# Fitting an antibody Fv to a CBS domain-containing protein

The site on this Rhizobiaceae CBS domain-containing protein poses a problem of mixed chemistry. Nonpolar side chains lie among exposed backbone groups and charges of both signs, so a binder must cover the greasy parts while compensating any polar group it takes away from water.

Target sequence: MLVKDVMSAQIVTVSPNDTAQSAARLMLETEVGALPVEVPGVGAIVGIITDRDIVVSVLGRGHSTSMAIAEFMTVSPEVCNEGDDTAMVAARMRELGVRRLVVVNDDRRVVGIVSLVDIPTERPATEERQ

Starting Fv, heavy and light variable domains: VH: EVQLQQSGPELVKPGASVKISCKASGYTFTDYYMNWVKQSHGKNLEWIGLIDADDGDTRYNQKFKGKATLTVDKSSRTAYMELLSLTSEDSAVYYCARNLITQRKFDVWGAGTTVTVSS VL: DIQMTQTTSSLSASLGDRVTISCRASQDLLFLLHWYQQKPDGTVNLLIFYIPLLQSGVPSRFSGSGSGTDYSLTISNLEQEDIATYFCQQTLSFPYTFGGGTKLEIK

Predicted complex (target, then binder):
Amino acid sequence: MLVKDVMSAQIVTVSPNDTAQSAARLMLETEVGALPVEVPGVGAIVGIITDRDIVVSVLGRGHSTSMAIAEFMTVSPEVCNEGDDTAMVAARMRELGVRRLVVVNDDRRVVGIVSLVDIPTERPATEERQ
Amino acid sequence: EVQLQQSGPELVKPGASVKISCKASGYTFTDYYMNWVKQSHGKNLEWIGLIDADDGDTRYNQKFKGKATLTVDKSSRTAYMELLSLTSEDSAVYYCARNLITQRKFDVWGAGTTVTVSS
Amino acid sequence: DIQMTQTTSSLSASLGDRVTISCRASQDLLFLLHWYQQKPDGTVNLLIFYIPLLQSGVPSRFSGSGSGTDYSLTISNLEQEDIATYFCQQTLSFPYTFGGGTKLEIK
């Protein structure tokens, strides 16, 4: 089973200088809970932001919704390829302690996000580490 | 105002140990790693290691394992580095520097603590 | 360990000049390359992180660029306060490592 078979297809990204509010609006409009963060001009994927990051790291800490994504994003240098095997990617995510990876194609362009919970496992979910 | 206040200069004899401190203020101490950096002869910077201010978990540069011990006291928001079995090679300026645990940039540094080892 | 090399150890320039300080890594750093300024009094400031991103409060005359193994810091329109030593740093993998520094003097 390949990553592209289970990933959320997504080509929309945000930049580190975008605000928490603009990211939240984009999540609403595109009906997603996570967005890849990409440095304009360089094309580097630097992280992922989630709706939970906005709730916890911005609102929960009393910061303005105009806070730049660069100030609260989780830096994630690791990506996977859409053609990678899902069992190997799941093992890699568990080793790294992450729940999501940005998915790229062979040209290193963003094509989606894969979540650990979307990869089939033979164990009950309650035995997995979060 | 975010600040890292380091303890004053230390003059110590070879074979002794020294413990230097880095007191944090103006931010949530437990959200950050505290890093320690050695600067020799006013030039070379070497990363010693880091400590998670929340649970005390550490990572060391292998070069400094057995030389440096990192600890934190959450109640006083203070990080400590103890240097053991001092030699003249340990004479340096030592910096603390923080990074948010979800990021990797060292955005705030202490002013440095000079350690001089002389007989 | 990832080796970081700044081949120019010192550099002299005039007020108003544009200077470029180079940093080379022994492997691709992805985006995990930062620049620090150490003032003569020992004060260390973050200038640039993740290659081109400017730290809050840093003047726009500082800029960073590069990819792969080759990176540079550019200072345009030099000012007296820019007298300092500049270090690059990688944080891709442990142990984190720094370049040897480039000391900038105003002549």

Numbering runs sequentially along each chain and follows no antibody scheme. All structures and changes in binding here are computed, with none measured at the bench. Each variant is built on the template, meaning the best design so far.

## 1. Heavy D31N + light Y50G

Against the template, heavy D31N + light Y50G is predicted to leave the Fv a far poorer binder. In the template, heavy Asp31 in CDR-H1 forms a salt bridge with target Arg61, and light Tyr50 in CDR-L2 rests on target Met73 and Val75. The variant gives up both the charge and the ring and cannot be placed reliably on the target. Either loss could be responsible.

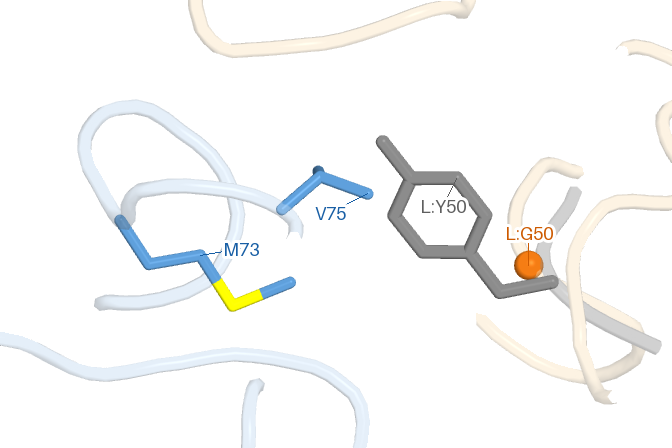
Light Y50G beside target Met73 and Val75, with the old side chain in gray, the new one in orange and target residues in blue. These views use one predicted model apiece and draw its polar contacts as dashes; the text follows the consensus of the predictions, so the two can differ.

## 2. Heavy K105Y

If heavy K105Y is made, the Fv is expected to bind the target much worse. Heavy Lys105 in CDR-H3 only grazes target Glu71, yet with tyrosine there no dependable binding arrangement emerges. Opposite charges attract even without close contact, so the lysine may contribute more than its light touch suggests.

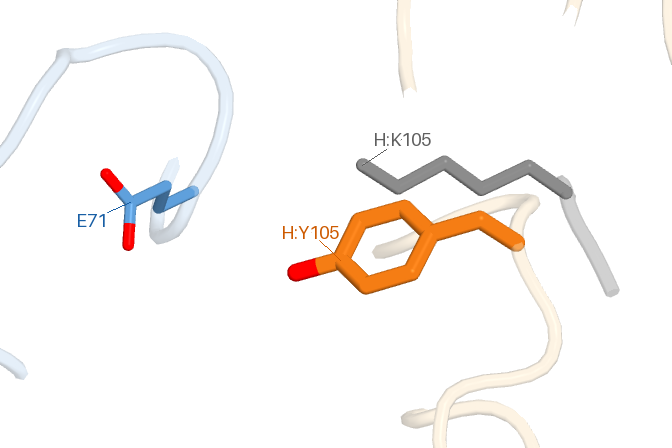
Heavy K105Y beside target Glu71.

## 3. Light F31W

The Fv bearing light F31W is predicted to stick to the target far less well than the template. Light Phe31 in CDR-L1 lies on a largely nonpolar patch of target Ile45, Val46, Val75, Ser76 and Pro77. The larger indole may fit this patch poorly, but the modelled complex is too uncertain to show how.

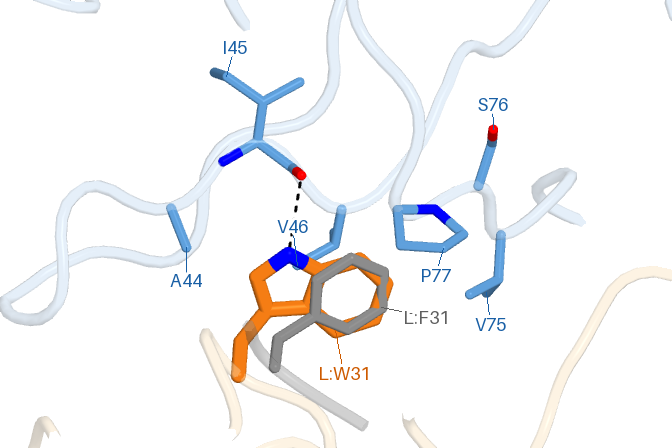
Light F31W with target Ile45, Val46, Val75, Ser76 and Pro77.

## 4. Light Y50Q

The computed consequence of light Y50Q is greatly weakened binding. The ring that covers target Met73 and Val75 gives way to a flexible, polar amide, and the Fv has no well-defined position. This part of the target probably prefers a hydrophobic partner.

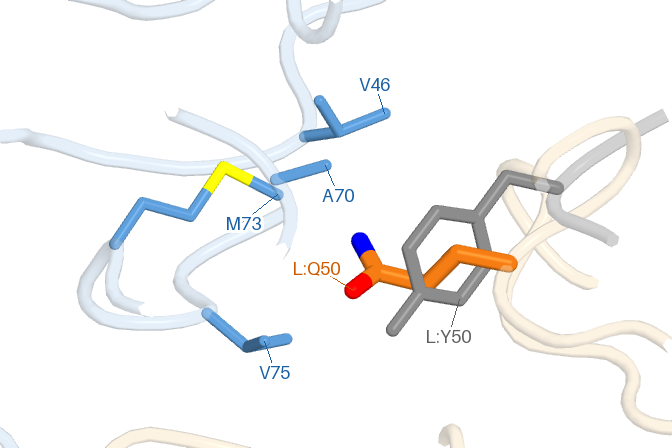
Light Y50Q with target Val46, Ala70, Met73 and Val75.

## 5. Light F31Y + light Y50G

Carrying light F31Y + light Y50G, the Fv is predicted to be a much weaker binder than the template. One substitution brings a hydroxyl to the patch around target Val46 and Pro77, while the other removes the side chain covering target Met73 and Val75. No trustworthy complex results, and the two effects cannot be separated.

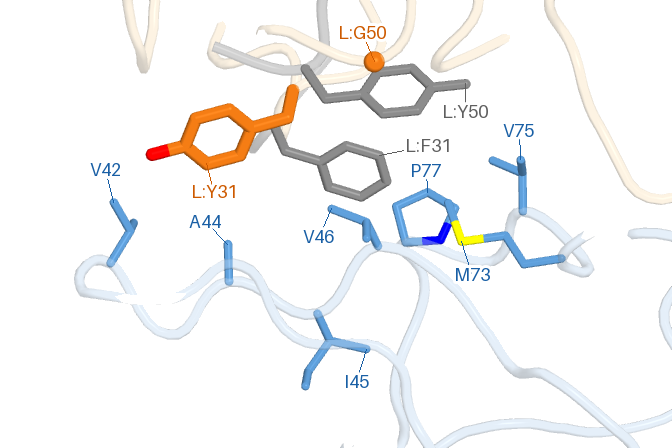
Light F31Y + light Y50G with target Ile45, Val46, Met73, Val75 and Pro77.

## 6. Heavy D31F

Relative to the template, heavy D31F is predicted to make a far poorer binder. Phenylalanine cannot reproduce the salt bridge from heavy Asp31 to target Arg61, and the variant finds no convincing placement. Since this substitution stands alone, it suggests that the carboxylate matters here.

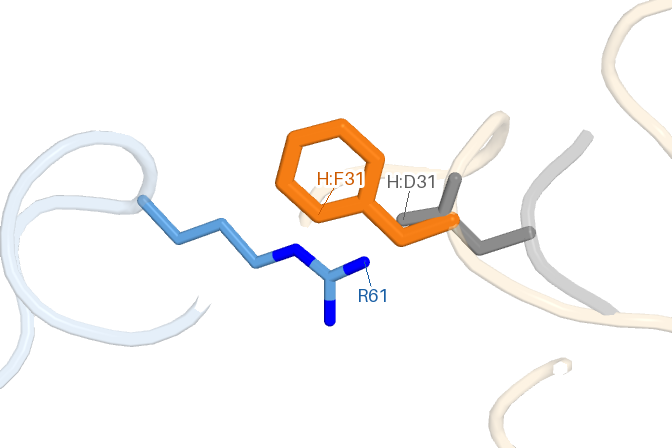
Heavy D31F beside target Arg61.

## 7. Light F31H

With light F31H, the Fv is expected to bind much worse. Histidine offers a smaller, more polar ring to the patch around target Val46, Val75 and Pro77, and its contacts cannot be assigned with confidence. Aromaticity alone seems insufficient at this position. The starting design remains the template.

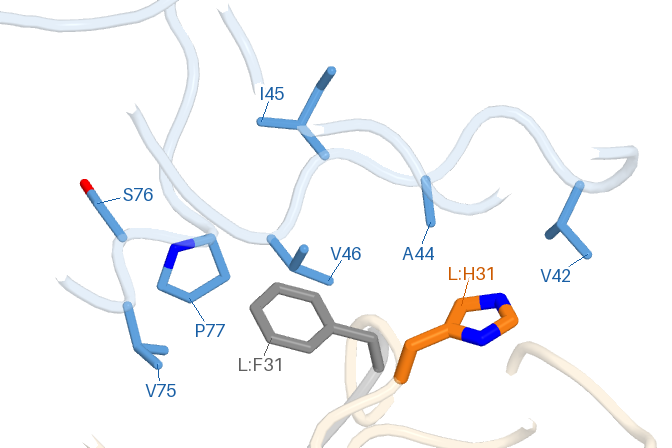
Light F31H with target Ile45, Val46, Val75, Ser76 and Pro77.

## 8. Heavy T28Y

The Fv bearing heavy T28Y is predicted to hold the target better than the template does. Heavy Thr28 in CDR-H1 has no consistent partner, whereas tyrosine lies against target Arg61, the residue already paired with heavy Asp31. Aromatic rings suit arginine's flat, cationic group, which plausibly explains the gain even though light Leu30 loses contact with target Pro77. This variant becomes the template.

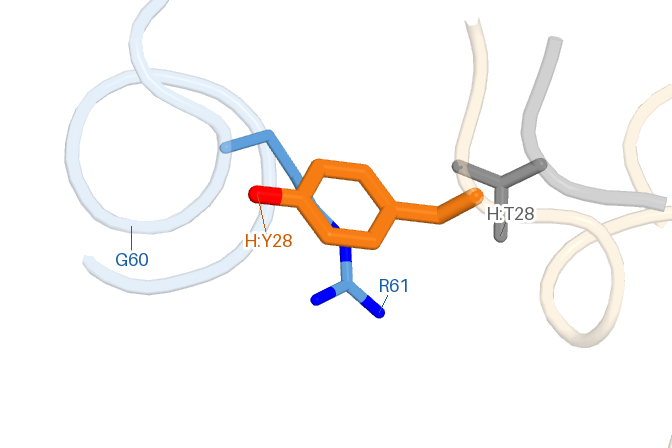
Heavy T28Y with target Gly60 and Arg61.

## 9. Light F31W

On the new template, the predicted consequence of light F31W is weakened binding. Tryptophan keeps the phenylalanine's contacts with target Val46, Val75, Ser76 and Pro77, and also leans on target Ile45 and hydrogen-bonds to its backbone. These added contacts do not explain the decline, though accommodating the bulkier ring may carry a cost. Light Phe31 stays.

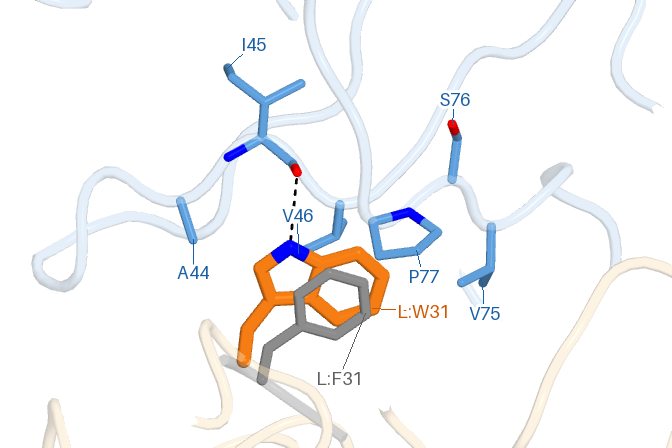
Light F31W with target Ala44, Ile45, Val46, Val75, Ser76 and Pro77.

## 10. Heavy Y28Q

Carrying heavy Y28Q, the Fv is expected to be a weaker binder than the template. Glutamine only brushes target Arg61, where tyrosine sits against it. A flexible amide appears to be a poor replacement for the broad face of a ring, and heavy Tyr28 is retained.

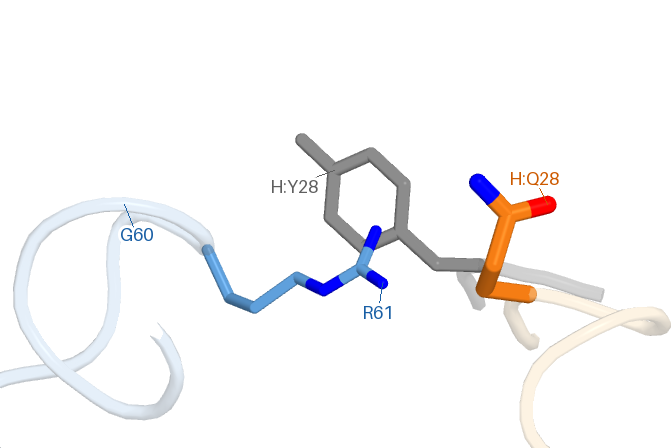
Heavy Y28Q with target Gly60 and Arg61.

## 11. Heavy T102K

Against the template, heavy T102K is predicted to yield a better binder. Heavy Thr102 in CDR-H3 contacts target Thr74 and makes a backbone-to-backbone hydrogen bond with target Val75. Lysine preserves both and reaches target Asp53 to form a salt bridge, the likely source of the gain. Light Leu30 also regains its contact with target Pro77. The substitution is carried forward.

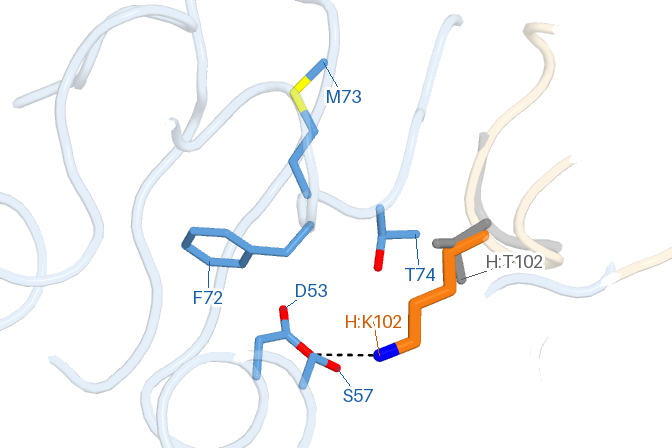
Heavy T102K with target Asp53, Met73 and Thr74.

## 12. Light P52V

If light P52V is made, the Fv is expected to bind about equally well. Light Pro52 in CDR-L2 skims target Val39, and valine makes similarly faint contact with target Val39 and Val42, while light Leu30 slips off target Pro77. The position seems peripheral, and the template keeps its proline.

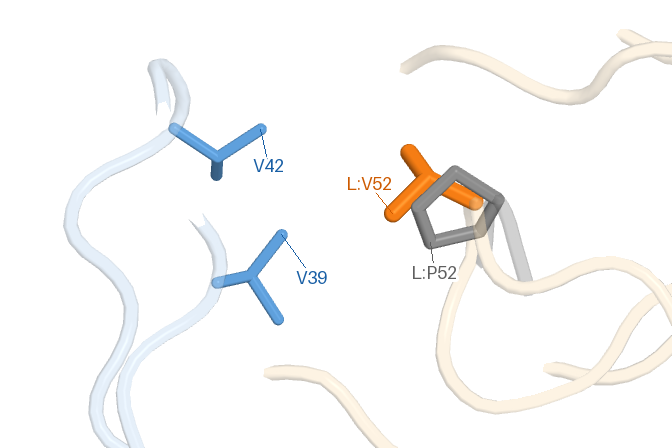
Light P52V with target Val39 and Val42.

## 13. Heavy Y28F

The Fv bearing heavy Y28F is modelled as sticking to the target about as well as the template. Phenylalanine rests on target Arg61 as tyrosine does, which suggests that the ring provides the benefit and the hydroxyl is dispensable. The template is unchanged.

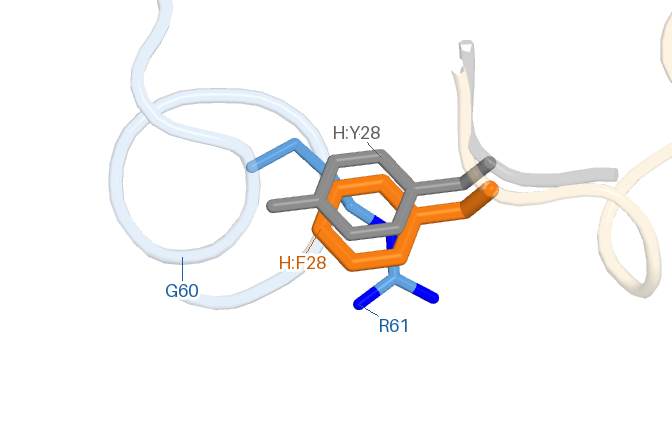
Heavy Y28F with target Gly60 and Arg61.

## 14. Heavy R104Y + light Y50L

The computed consequence of heavy R104Y + light Y50L is strengthened binding. In CDR-H3, heavy Arg104 contacts target Pro77, whereas its tyrosine replacement settles on target Val75. Light Leu50 also lies against that valine but gives up the old contact with target Met73. Together they may enclose the valine in a better nonpolar fit, though neither can be credited alone. Both enter the template.

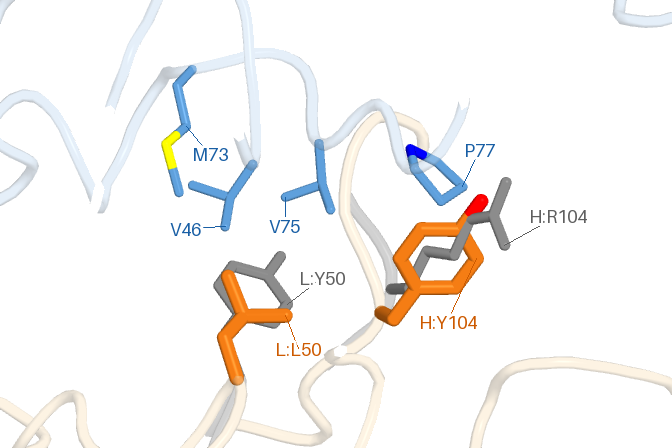
Heavy R104Y + light Y50L with target Val46, Met73, Val75 and Pro77.

## 15. Heavy Y28T

Carrying heavy Y28T, a return to the starting residue, the Fv is predicted to be a weaker binder than the template. In this background threonine does contact target Arg61, so contact alone does not account for the difference. Its small side chain presumably offers the arginine less than an aromatic face does. Heavy Tyr28 stays.

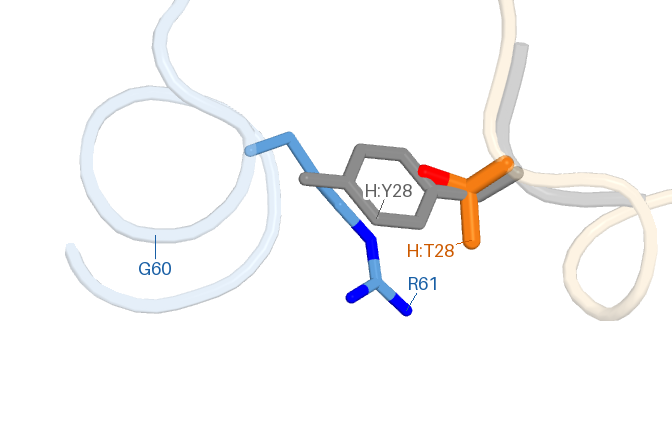
Heavy Y28T with target Gly60 and Arg61.

## 16. Heavy D31E + heavy Y104E

Compared with the template, heavy D31E + heavy Y104E is predicted to leave a far poorer binder. Heavy Glu31 keeps the salt bridge to target Arg61 and also lies against that residue. Heavy Glu104 abandons the tyrosine's contact with target Val75 and pairs with target Arg129. Lost cover over the valine is a plausible cause, but the longer acid at heavy position 31 could also contribute. Neither substitution is kept.

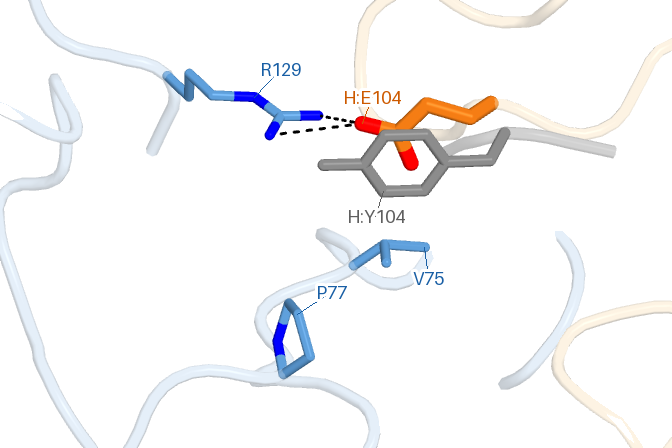
Heavy Y104E with target Val75, Pro77 and Arg129.

## The resulting design

The best design is variant 14, which combines heavy T28Y + heavy T102K + heavy R104Y + light Y50L. It is predicted to bind far better than the starting Fv, and its interface is modelled with confidence.

Final sequence: VH: EVQLQQSGPELVKPGASVKISCKASGYYFTDYYMNWVKQSHGKNLEWIGLIDADDGDTRYNQKFKGKATLTVDKSSRTAYMELLSLTSEDSAVYYCARNLIKQYKFDVWGAGTTVTVSS VL: DIQMTQTTSSLSASLGDRVTISCRASQDLLFLLHWYQQKPDGTVNLLIFLIPLLQSGVPSRFSGSGSGTDYSLTISNLEQEDIATYFCQQTLSFPYTFGGGTKLEIK

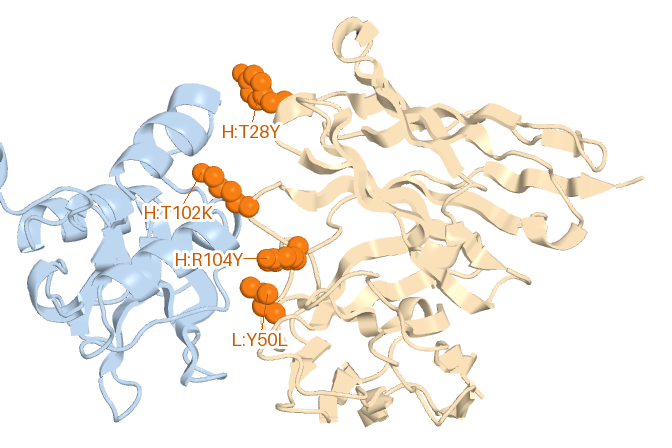
The whole final complex, with the target in pale blue, the binder in pale orange and the side chains that differ from the start as orange spheres.

## What this target wants from a binder

The predictions favor hydrophobic cover around target Val75 and Pro77. Light Phe31 is preferred there to both tryptophan and histidine, and heavy Tyr104 and light Leu50 are favored as a pair. Light Leu30 and light Leu32 add cover on target Pro77, while light Phe49 meets target Ala70 and light Leu53 meets target Pro16. Heavy Gln103 hydrogen-bonds to the backbone of target Ala70 and Met73. No variant substitutes these supporting residues, so their preferences are unknown.

Among the charged residues, the predictions favor aspartate at heavy position 31 and an aromatic ring at heavy position 28, both engaging target Arg61. They also favor lysines at heavy positions 102 and 105, which form salt bridges with target Asp53 and Glu71 respectively in the final model.

They argue against a small or flexible polar residue at heavy position 28, glutamine at light position 50, and aromatic replacements for heavy Asp31 or heavy Lys105. Glycine at light position 50 and glutamate at heavy position 104 are also suspect, though each appears only alongside another substitution. An extra hydrogen bond or salt bridge does not guarantee better predicted binding, and the clearest case in its favor is a side chain that reaches a new partner while preserving the existing fit.